The target was an AraC-like DNA-binding protein, possibly a single domain of it. Its site was largely helical, with hydrophobic and aromatic side chains (L24, Y51 and L54), histidines (H86 and H90) and arginines (R43, R52, R89 and R93) among those facing the binder, and these will be easier to follow from the sequences.

Target sequence: MKQSISLNAARAFIEAHFDEPVTLAQLAALSALSVSRFATVFRQQYGSSPYRYLCGLRIQRAQTLLLEGMPGSVVATEVGFFDQSHFGRHFKRCCGMTPSMFIARAGANAEKQGGAGQATAPRSASAITSSC

Starting design, a helical minibinder of 85 residues: SEKEMLLNFQEMAVAAISDLIAEMEEKGVINEELAKRFEKLFEEYEEVENHLDKFSVEELKQIMWDLDELSDDIEDYLEEQAKLQ

This is the structural model for those sequences.
């Protein structure tokens, strides 16, 4: 059974463009579906709405930028949220803590792991395989 | 533009909430208060979609915030219902 190639294109578009404006119309067009049908099928296939999927990627990028020292107000718009309040809401929802707490925790964890001196390269980033 | 960006955020949130409402129905755990909150916000969103230039940026941000809050409340409700199995 073939996987829908049009959903893969929409997912790839989100992954490549999450820090820019992304519309449901763009994603639906890539999938040759109406907006309503696209949202339903995307949730059925990926377990979350396009909105939650997009926000999750934005927050993942935000974590990296925060750890590199970028101020939260700049991070918010760099990853595609409207402003710092919008970003903070989604960050706390996704991470369970504020951006400031996240930075503080990562510093404590790096100090703890740096003391251990272990480098590990996980090889388990297996691609989600398409079904045949 | 700034207003078009805010409208796009609202559109994505509305679609996500619609799916969450459908999930409540599918699971037989309909919450009338949450559904009524969505009906009201959806009417506001439709006014924005049809008359974007009549809304201030501040008004558009408030609608965006209210939609995100509702989305969070529905997700929390569904998670809570799943624990009651």
């Amino acid at each position: 059974m073939k996987q829908s190639i049009s959903l893969n294109a929409a997912r790839a578009f989100i992954e490549a463009h999450f820090d820019e404006p992304v519309t449901l119309a763009q994603l639906a067009a890539l999938s040759a579906l109406s907006v309503s049908r696209f949202a339903t099928v995307f949730r059925q296939q990926y377990g979350s709405s396009p909105y939650r999927y997009l926000c999750g990627l934005r927050i993942q990028r935000a974590q990296t930028l925060l750890l590199e020292g970028m101020p939260g107000s700049v991070v918010a718009t760099e990853v595609g949220f409207f402003d710092q309040s919008h970003f903070g809401r989604h960050f706390k929802r996704c991470c369970g803590m504020t951006p400031s707490m996240f930075i503080a925790r990562a510093g404590a964890n790096a100090e703890k792991q740096g003391g251990a001196g272990q480098a590990t390269a996980p090889r388990s980033a297996s691609a989600i395989t398409s079904s045949c | 533009s700034e207003k078009e960006m805010l409208l796009n955020f609202q559109e994505m949130a509305v679609a996500a909430i619609s799916d969450l409402i459908a999930e409540m129905e599918e699971k037989g755990v309909i919450n009338e208060e949450l559904a009524k909150r969505f009906e009201k916000l959806f009417e506001e969103y439709e006014e924005v979609e049809n008359h974007l230039d009549k809304f201030s940026v501040e008004e558009l941000k408030q609608i965006m915030w209210d939609l995100d809050e509702l989305s969070d409340d529905i997700e929390d409700y569904l998670e809570e219902q799943a624990k009651l199995q």

Loops of the target added V22, T23, F81, F82 and D83 to the site, and the binder met this surface with helices 1 and 3. All structures were predicted and all outcomes were computed from them, with nothing measured experimentally. Each variant was made from, and compared with, the best design up to that point, called the parent.

The first variant carried A13R in helix 1, where the original alanine lay against target Y51. The modelled interface deteriorated sharply, and the starting design remained the parent. The variant could not be placed on the target with confidence, so no contacts could be assigned to the arginine. A long, charged side chain probably could not be accommodated where a methyl group had met the tyrosine ring.

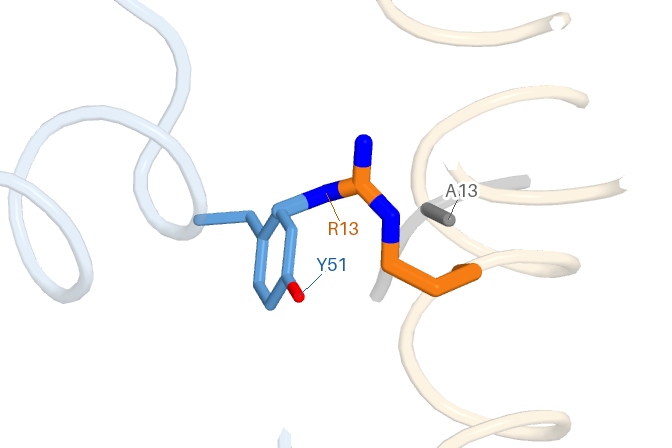
Binder edit A13R beside target Y51, with the old side chain in gray, the new one in orange and the target in blue, as in all close-ups. Throughout, dashed lines are the polar contacts of just the one model drawn; the text follows the consensus of the predictions, so the two can differ.

The edit W65K replaced a helix 3 tryptophan that rested on target S85 and R89. It improved the modelled interface, and this variant became the parent. The lysine still touched target R89, while binder D68 gained a salt bridge to R89 and packing against target H90. Binder D72 lost its own bridge to R89, and binder M64 lost contact with target H86. Removing the bulky indole may have let R89 settle against D68, which would explain how a positive residue could help beside an arginine.

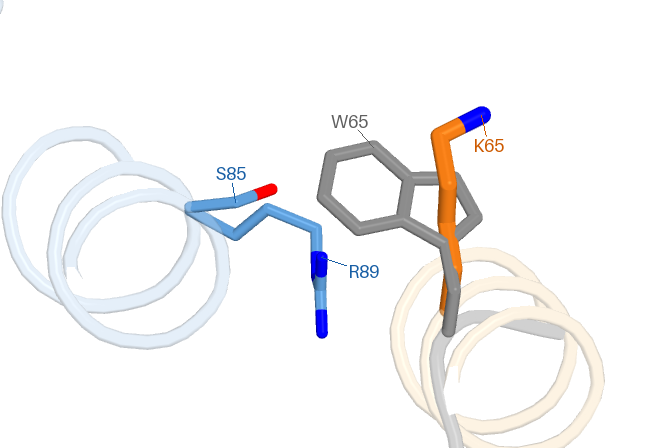
Binder edit W65K with target S85 and R89.

Farther along helix 3, D72F exchanged an aspartate that formed salt bridges with target R52 and R93 for a phenylalanine. The modelled interface improved, and the edit was carried forward alongside W65K. The ring packed against target R52, H90 and R93, and the residue's backbone formed a hydrogen bond with R93. Elsewhere, binder M5 gained contact with target F82 and binder D19 a hydrogen bond to target T40, while binder S71 lost its hydrogen bond to R52. Arginine offers a flat guanidinium group and an aliphatic stem as well as a charge, and a broad aromatic ring probably made better use of these surfaces than the aspartate had.

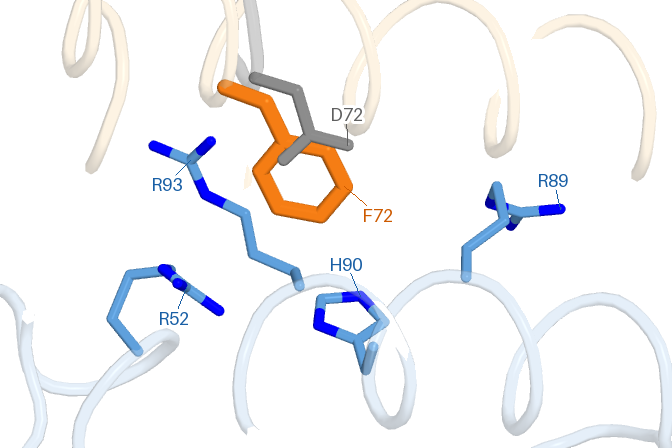
Binder edit D72F among target R52, R89, H90 and R93.

In helix 1, L6W enlarged a leucine that packed against target F82. A large deterioration of the modelled interface followed, and the edit was dropped. The tryptophan still met F82, but binder M5 and F9 no longer did, and F9 also lost target H86. New contacts from binder K65 to target F82 and D83, and from binder D68 to H86, did not compensate. The indole appeared to displace its neighbors from the hydrophobic cluster around F82.

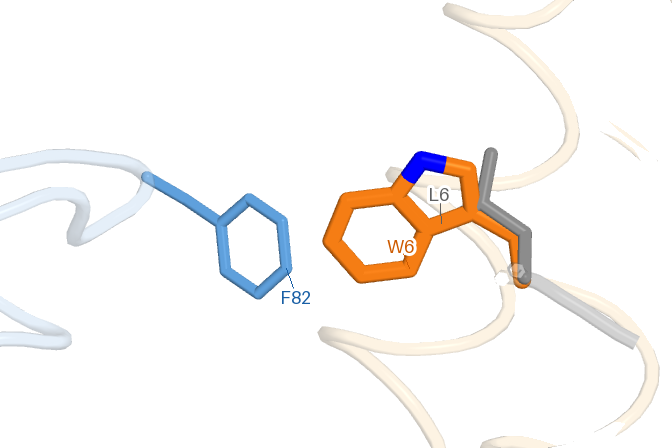
Binder edit L6W beside target F82, with the old binder laid onto the new pose.

The next variant introduced A16Y at an alanine that only grazed target S49 and Y51. The modelled interface deteriorated, so the parent was kept. The tyrosine packed against target S49, Y51 and R52, but the hydrogen bond from binder D19 to target T40 was lost, as was the packing of binder M64 on Y51. Helix 3 also changed partners: binder K65 moved from target R89 to F82, binder E69 paired with R89, and binder D68 bonded to target H86. The large ring may have made its own contacts at the expense of the fit elsewhere.

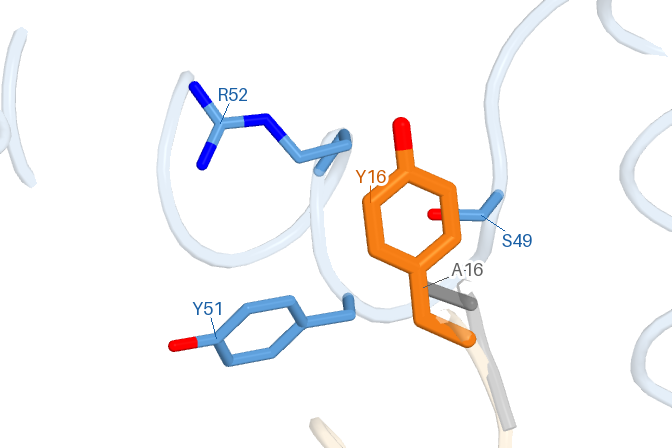
Binder edit A16Y with target S49, Y51 and R52.

Near the binder's N terminus, E2D shortened a glutamate that lay against target F82. The modelled interface was essentially unchanged, and the edit was not retained. The aspartate kept both the charge and the contact with F82, suggesting that the exact length of this side chain mattered little.

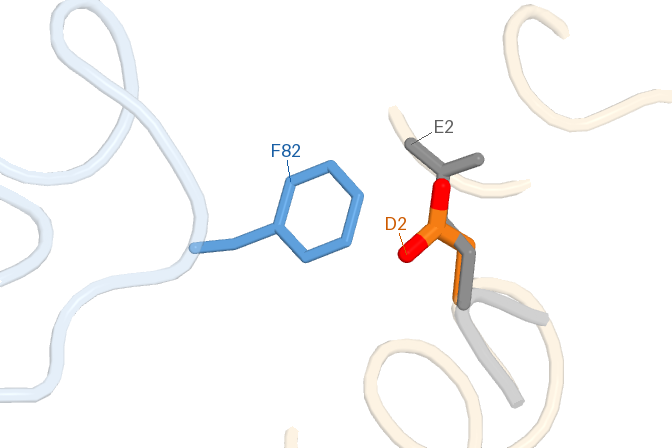
Binder edit E2D beside target F82.

With A16G, the binder gave up the methyl group that lightly brushed target S49 and Y51. The modelled interface held about level, and the parent stayed as it was. The glycine kept only a faint contact with S49, and binder M5 no longer packed on target F82. Together with the tyrosine variant, this suggested that position 16 contributed little directly but was best kept small.

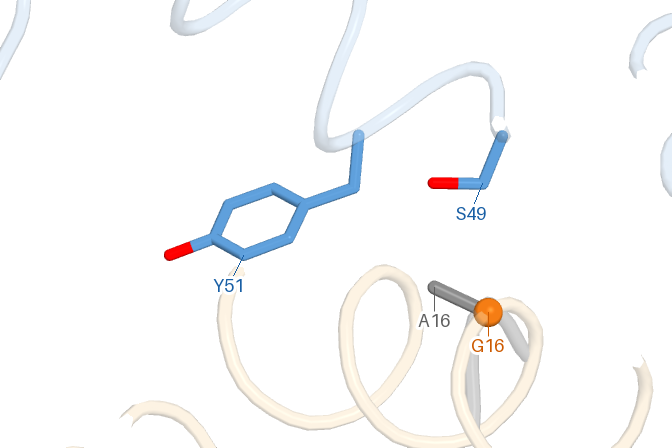
Binder edit A16G with target S49 and Y51.

The edit F72V placed a valine where the parent's phenylalanine lay across target R52, H90 and R93 and bonded to R93 through its backbone. The modelled interface deteriorated greatly, and phenylalanine was retained. Valine reached only R93, without the backbone hydrogen bond, and binder D76 lost its salt bridge to that arginine, although binder E11 gained packing on target L24. Hydrophobicity alone therefore seemed insufficient here. The short, branched side chain lacked the reach of the ring and is also less suited to a helix.

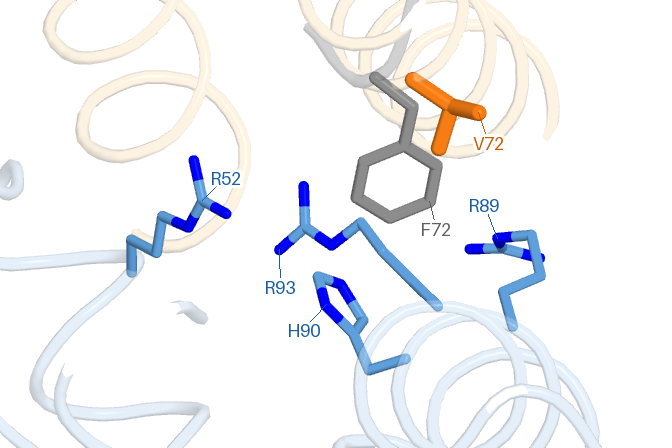
Binder edit F72V among target R52, R89, H90 and R93.

In helix 3, V57L lengthened a valine that made only glancing contact with target F82. No appreciable change in the modelled interface resulted, and the edit was set aside. The leucine likewise only skimmed F82, and binder D19 lost its hydrogen bond to target T40. Position 57 probably lay too far toward the rim for one more carbon to add useful packing.

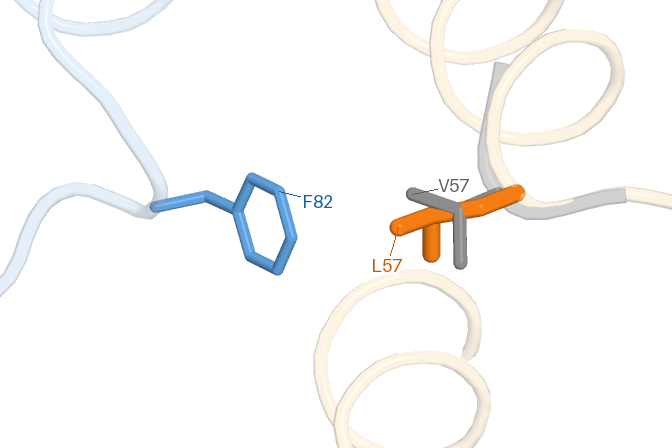
Binder edit V57L near target F82.

Another variant carried E75Y, replacing a helix 3 glutamate that formed salt bridges with target R52 and R93. Its modelled interface deteriorated, leaving the parent in place. The tyrosine packed on R52 alone, and binder F72 lost its contact with that residue. The edit removed a negative charge from a basic patch, and the new ring may also have competed with F72 for R52.

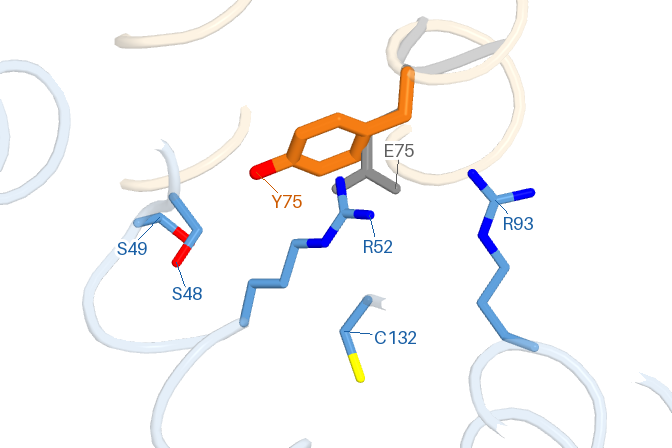
Binder edit E75Y with target S48, S49, R52, R93 and C132.

The edits E2D and F72V were then combined, altering the glutamate on target F82 and the phenylalanine on target R52, H90 and R93. The modelled interface deteriorated markedly, and neither edit was kept. The aspartate still touched F82, whereas the valine held only R93, and the salt bridge from binder D76 to R93 was again lost. Because E2D alone had been neutral and F72V alone had caused a large decline, the loss of the ring was the likely cause.

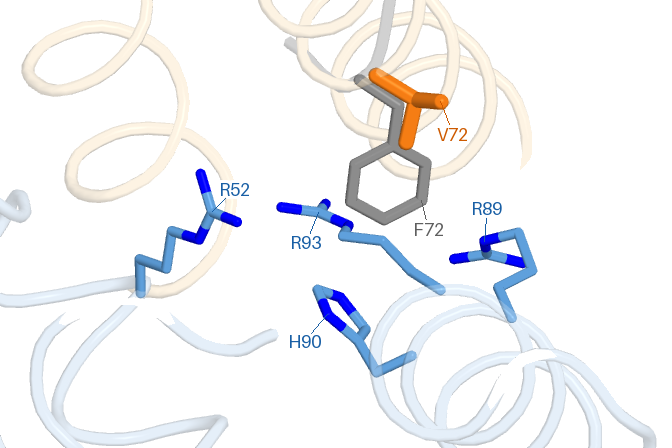
Binder edit F72V in the variant also carrying E2D, with target R52, R89, H90 and R93.

In helix 1, E11L and A13L were made together, at a glutamate that scarcely reached target L24 and at the alanine against target Y51. The pair caused a steep deterioration of the modelled interface and was discarded. The leucines packed on L24 and Y51, respectively, but binder M64 lost Y51, binder F9 lost target H86, and binder M5 moved from target F82 to P21. Polar contacts also appeared from binder E69 to target R89 and from binder S71 to target R52. Extra bulk at position 13 may have shifted the binder, in keeping with the A13R result, although neither leucine was tested alone.

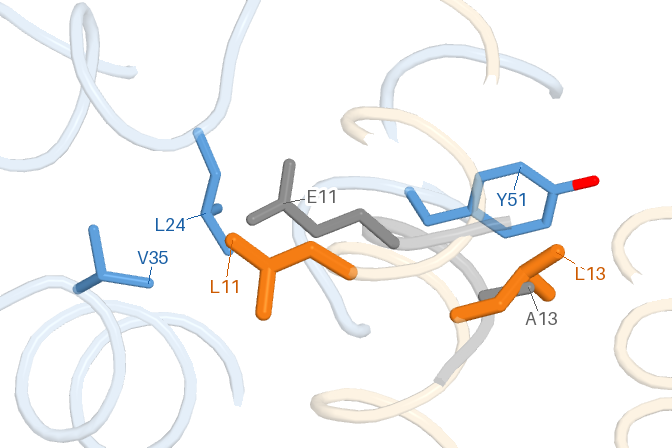
Binder edits A13L and E11L with target L24, V35 and Y51.

The following variant paired N8M with F72L. In the parent, N8 in helix 1 formed a hydrogen bond to the backbone of target V22 and touched target T23, while F72 covered target R52, H90 and R93. The modelled interface deteriorated severely, and the parent was retained. No reliable pose emerged, so contacts could not explain the result. Methionine lacks the hydrogen-bonding amide of asparagine and leucine lacks the flat face of phenylalanine, and either loss, or both, could have been responsible.

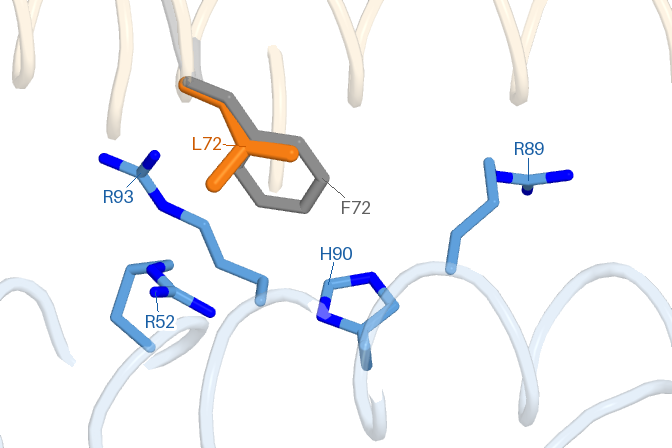
Binder edit F72L with target R52, R89, H90 and R93, the variant being laid onto the parent's pose.

The edit E23D shortened a helix 1 glutamate that formed a salt bridge with target R43. The modelled interface remained much the same, and the edit was not carried forward. The aspartate preserved the bridge and also packed against R43, while binder D19 gained packing on target T40. The flexible arginine could apparently pair with an acid of either length.

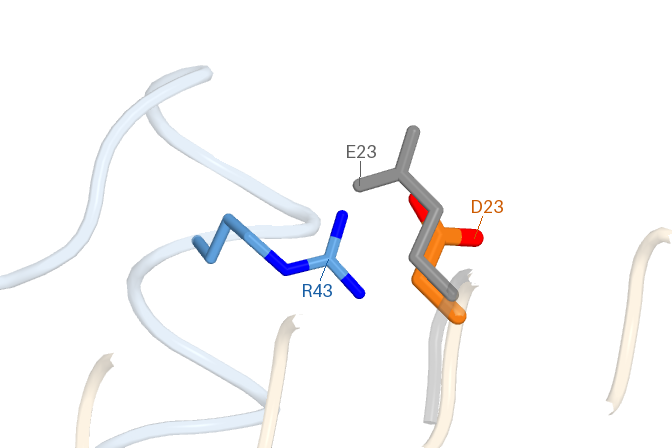
Binder edit E23D beside target R43.

Both contact helices were edited in the variant carrying A15V and S71M. Binder A15 had only brushed target L24 and A39, and binder S71 had no consistent contact with the target. The modelled interface improved, making this variant the new parent. The valine packed on L24 and the methionine on target Y51 and R52, while binder D19 stopped packing against target R43 but was salt-bridged to it. Each new side chain plausibly filled unused space beside nonpolar target surface, though their contributions could not be separated.

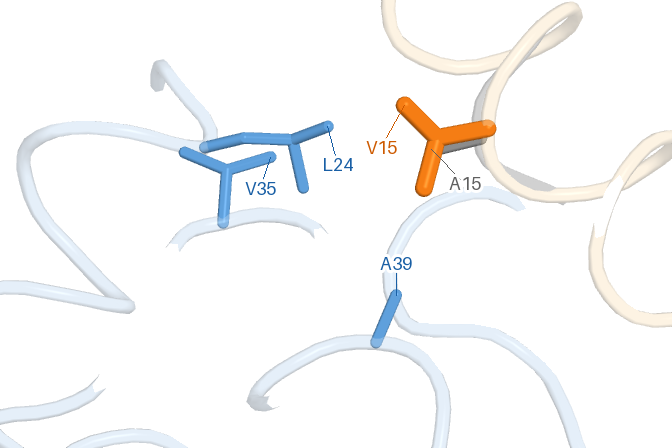
Binder edit A15V with target L24, V35 and A39.

In helix 3, D68V replaced an aspartate that formed hydrogen bonds with target Y51 and H90, made a salt bridge with target R89, and packed against R89 and H90. The modelled interface deteriorated by a wide margin, and the edit was rejected. The valine made only marginal contact with these residues. Binder M5 and F9 also lost their packing on target F82 and F81, respectively, while binder D19 regained packing on target R43. The carboxylate seemed to anchor a polar network that a nonpolar side chain of similar size could not sustain.

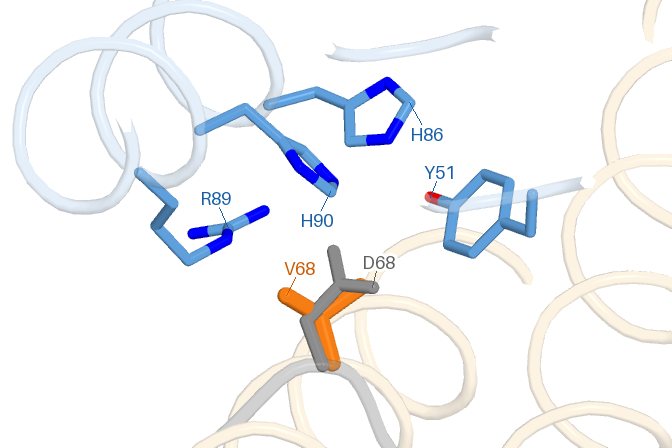
Binder edit D68V among target Y51, H86, R89 and H90.

The edit E75W put a tryptophan in place of the glutamate paired with target R52 and R93. The modelled interface deteriorated, and the glutamate stayed. The indole packed against these arginines, but the salt bridges were gone and binder M71 and F72 both lost contact with R52. Binder D19 also exchanged its hydrogen bond to target T40 for packing on target R43. As with tyrosine, an aromatic residue here probably sacrificed charge pairing while taking over surface that its neighbors had already covered.

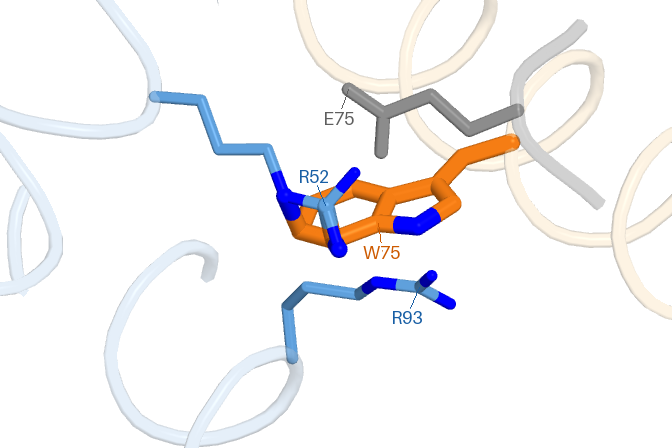
Binder edit E75W with target R52 and R93.

The best design overall carried A15V, W65K, S71M and D72F. Its modelled interface was greatly improved over that of the starting design and was predicted with confidence.

Final sequence: SEKEMLLNFQEMAVVAISDLIAEMEEKGVINEELAKRFEKLFEEYEEVENHLDKFSVEELKQIMKDLDELMFDIEDYLEEQAKLQ

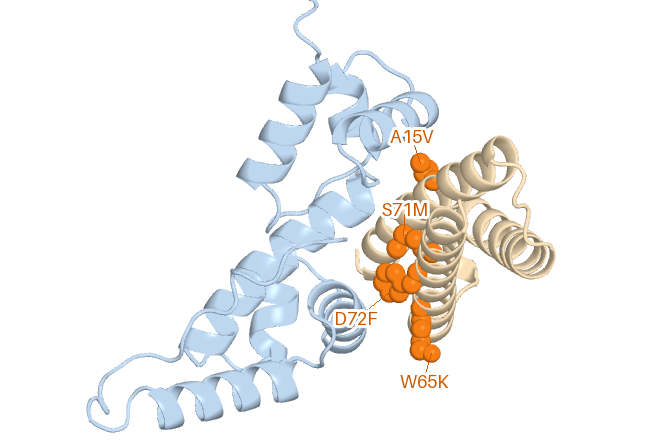
The final complex, with the target in pale blue, the binder in pale orange and the side chains that differ from the starting design as orange spheres.

Taken together, the predictions favored a closely fitted hydrophobic face on binder helix 1. Binder M5, L6 and F9 gathered around target F82, binder M12 lay on target L24, Y51 and L54, and small residues suited positions 13 and 16 opposite Y51. Polar contacts flanked this face, with binder N8 bonded to the backbone of target V22 and acids at binder positions 19 and 23 paired with target R43. The roles of binder M5, N8, F9, M12 and D19 were inferred mainly from their contacts, since none was edited alone.

On helix 3, the predictions favored aspartate at position 68 for target Y51, R89 and H90, an aromatic ring at 72 for target R52, H90 and R93, and glutamate at 75, joined by binder D76, to meet the charge of that basic patch. Lysine was preferred to tryptophan at 65, and moderate nonpolar side chains at 15 and 71 were favored as a pair. Conservative edits at binder positions 2, 23 and 57 made little difference. For predicted binding, the changes to avoid were added bulk at 6, 13 or 16, loss of the carboxylate at 68, loss of the ring at 72, and an aromatic residue in place of the acid at 75.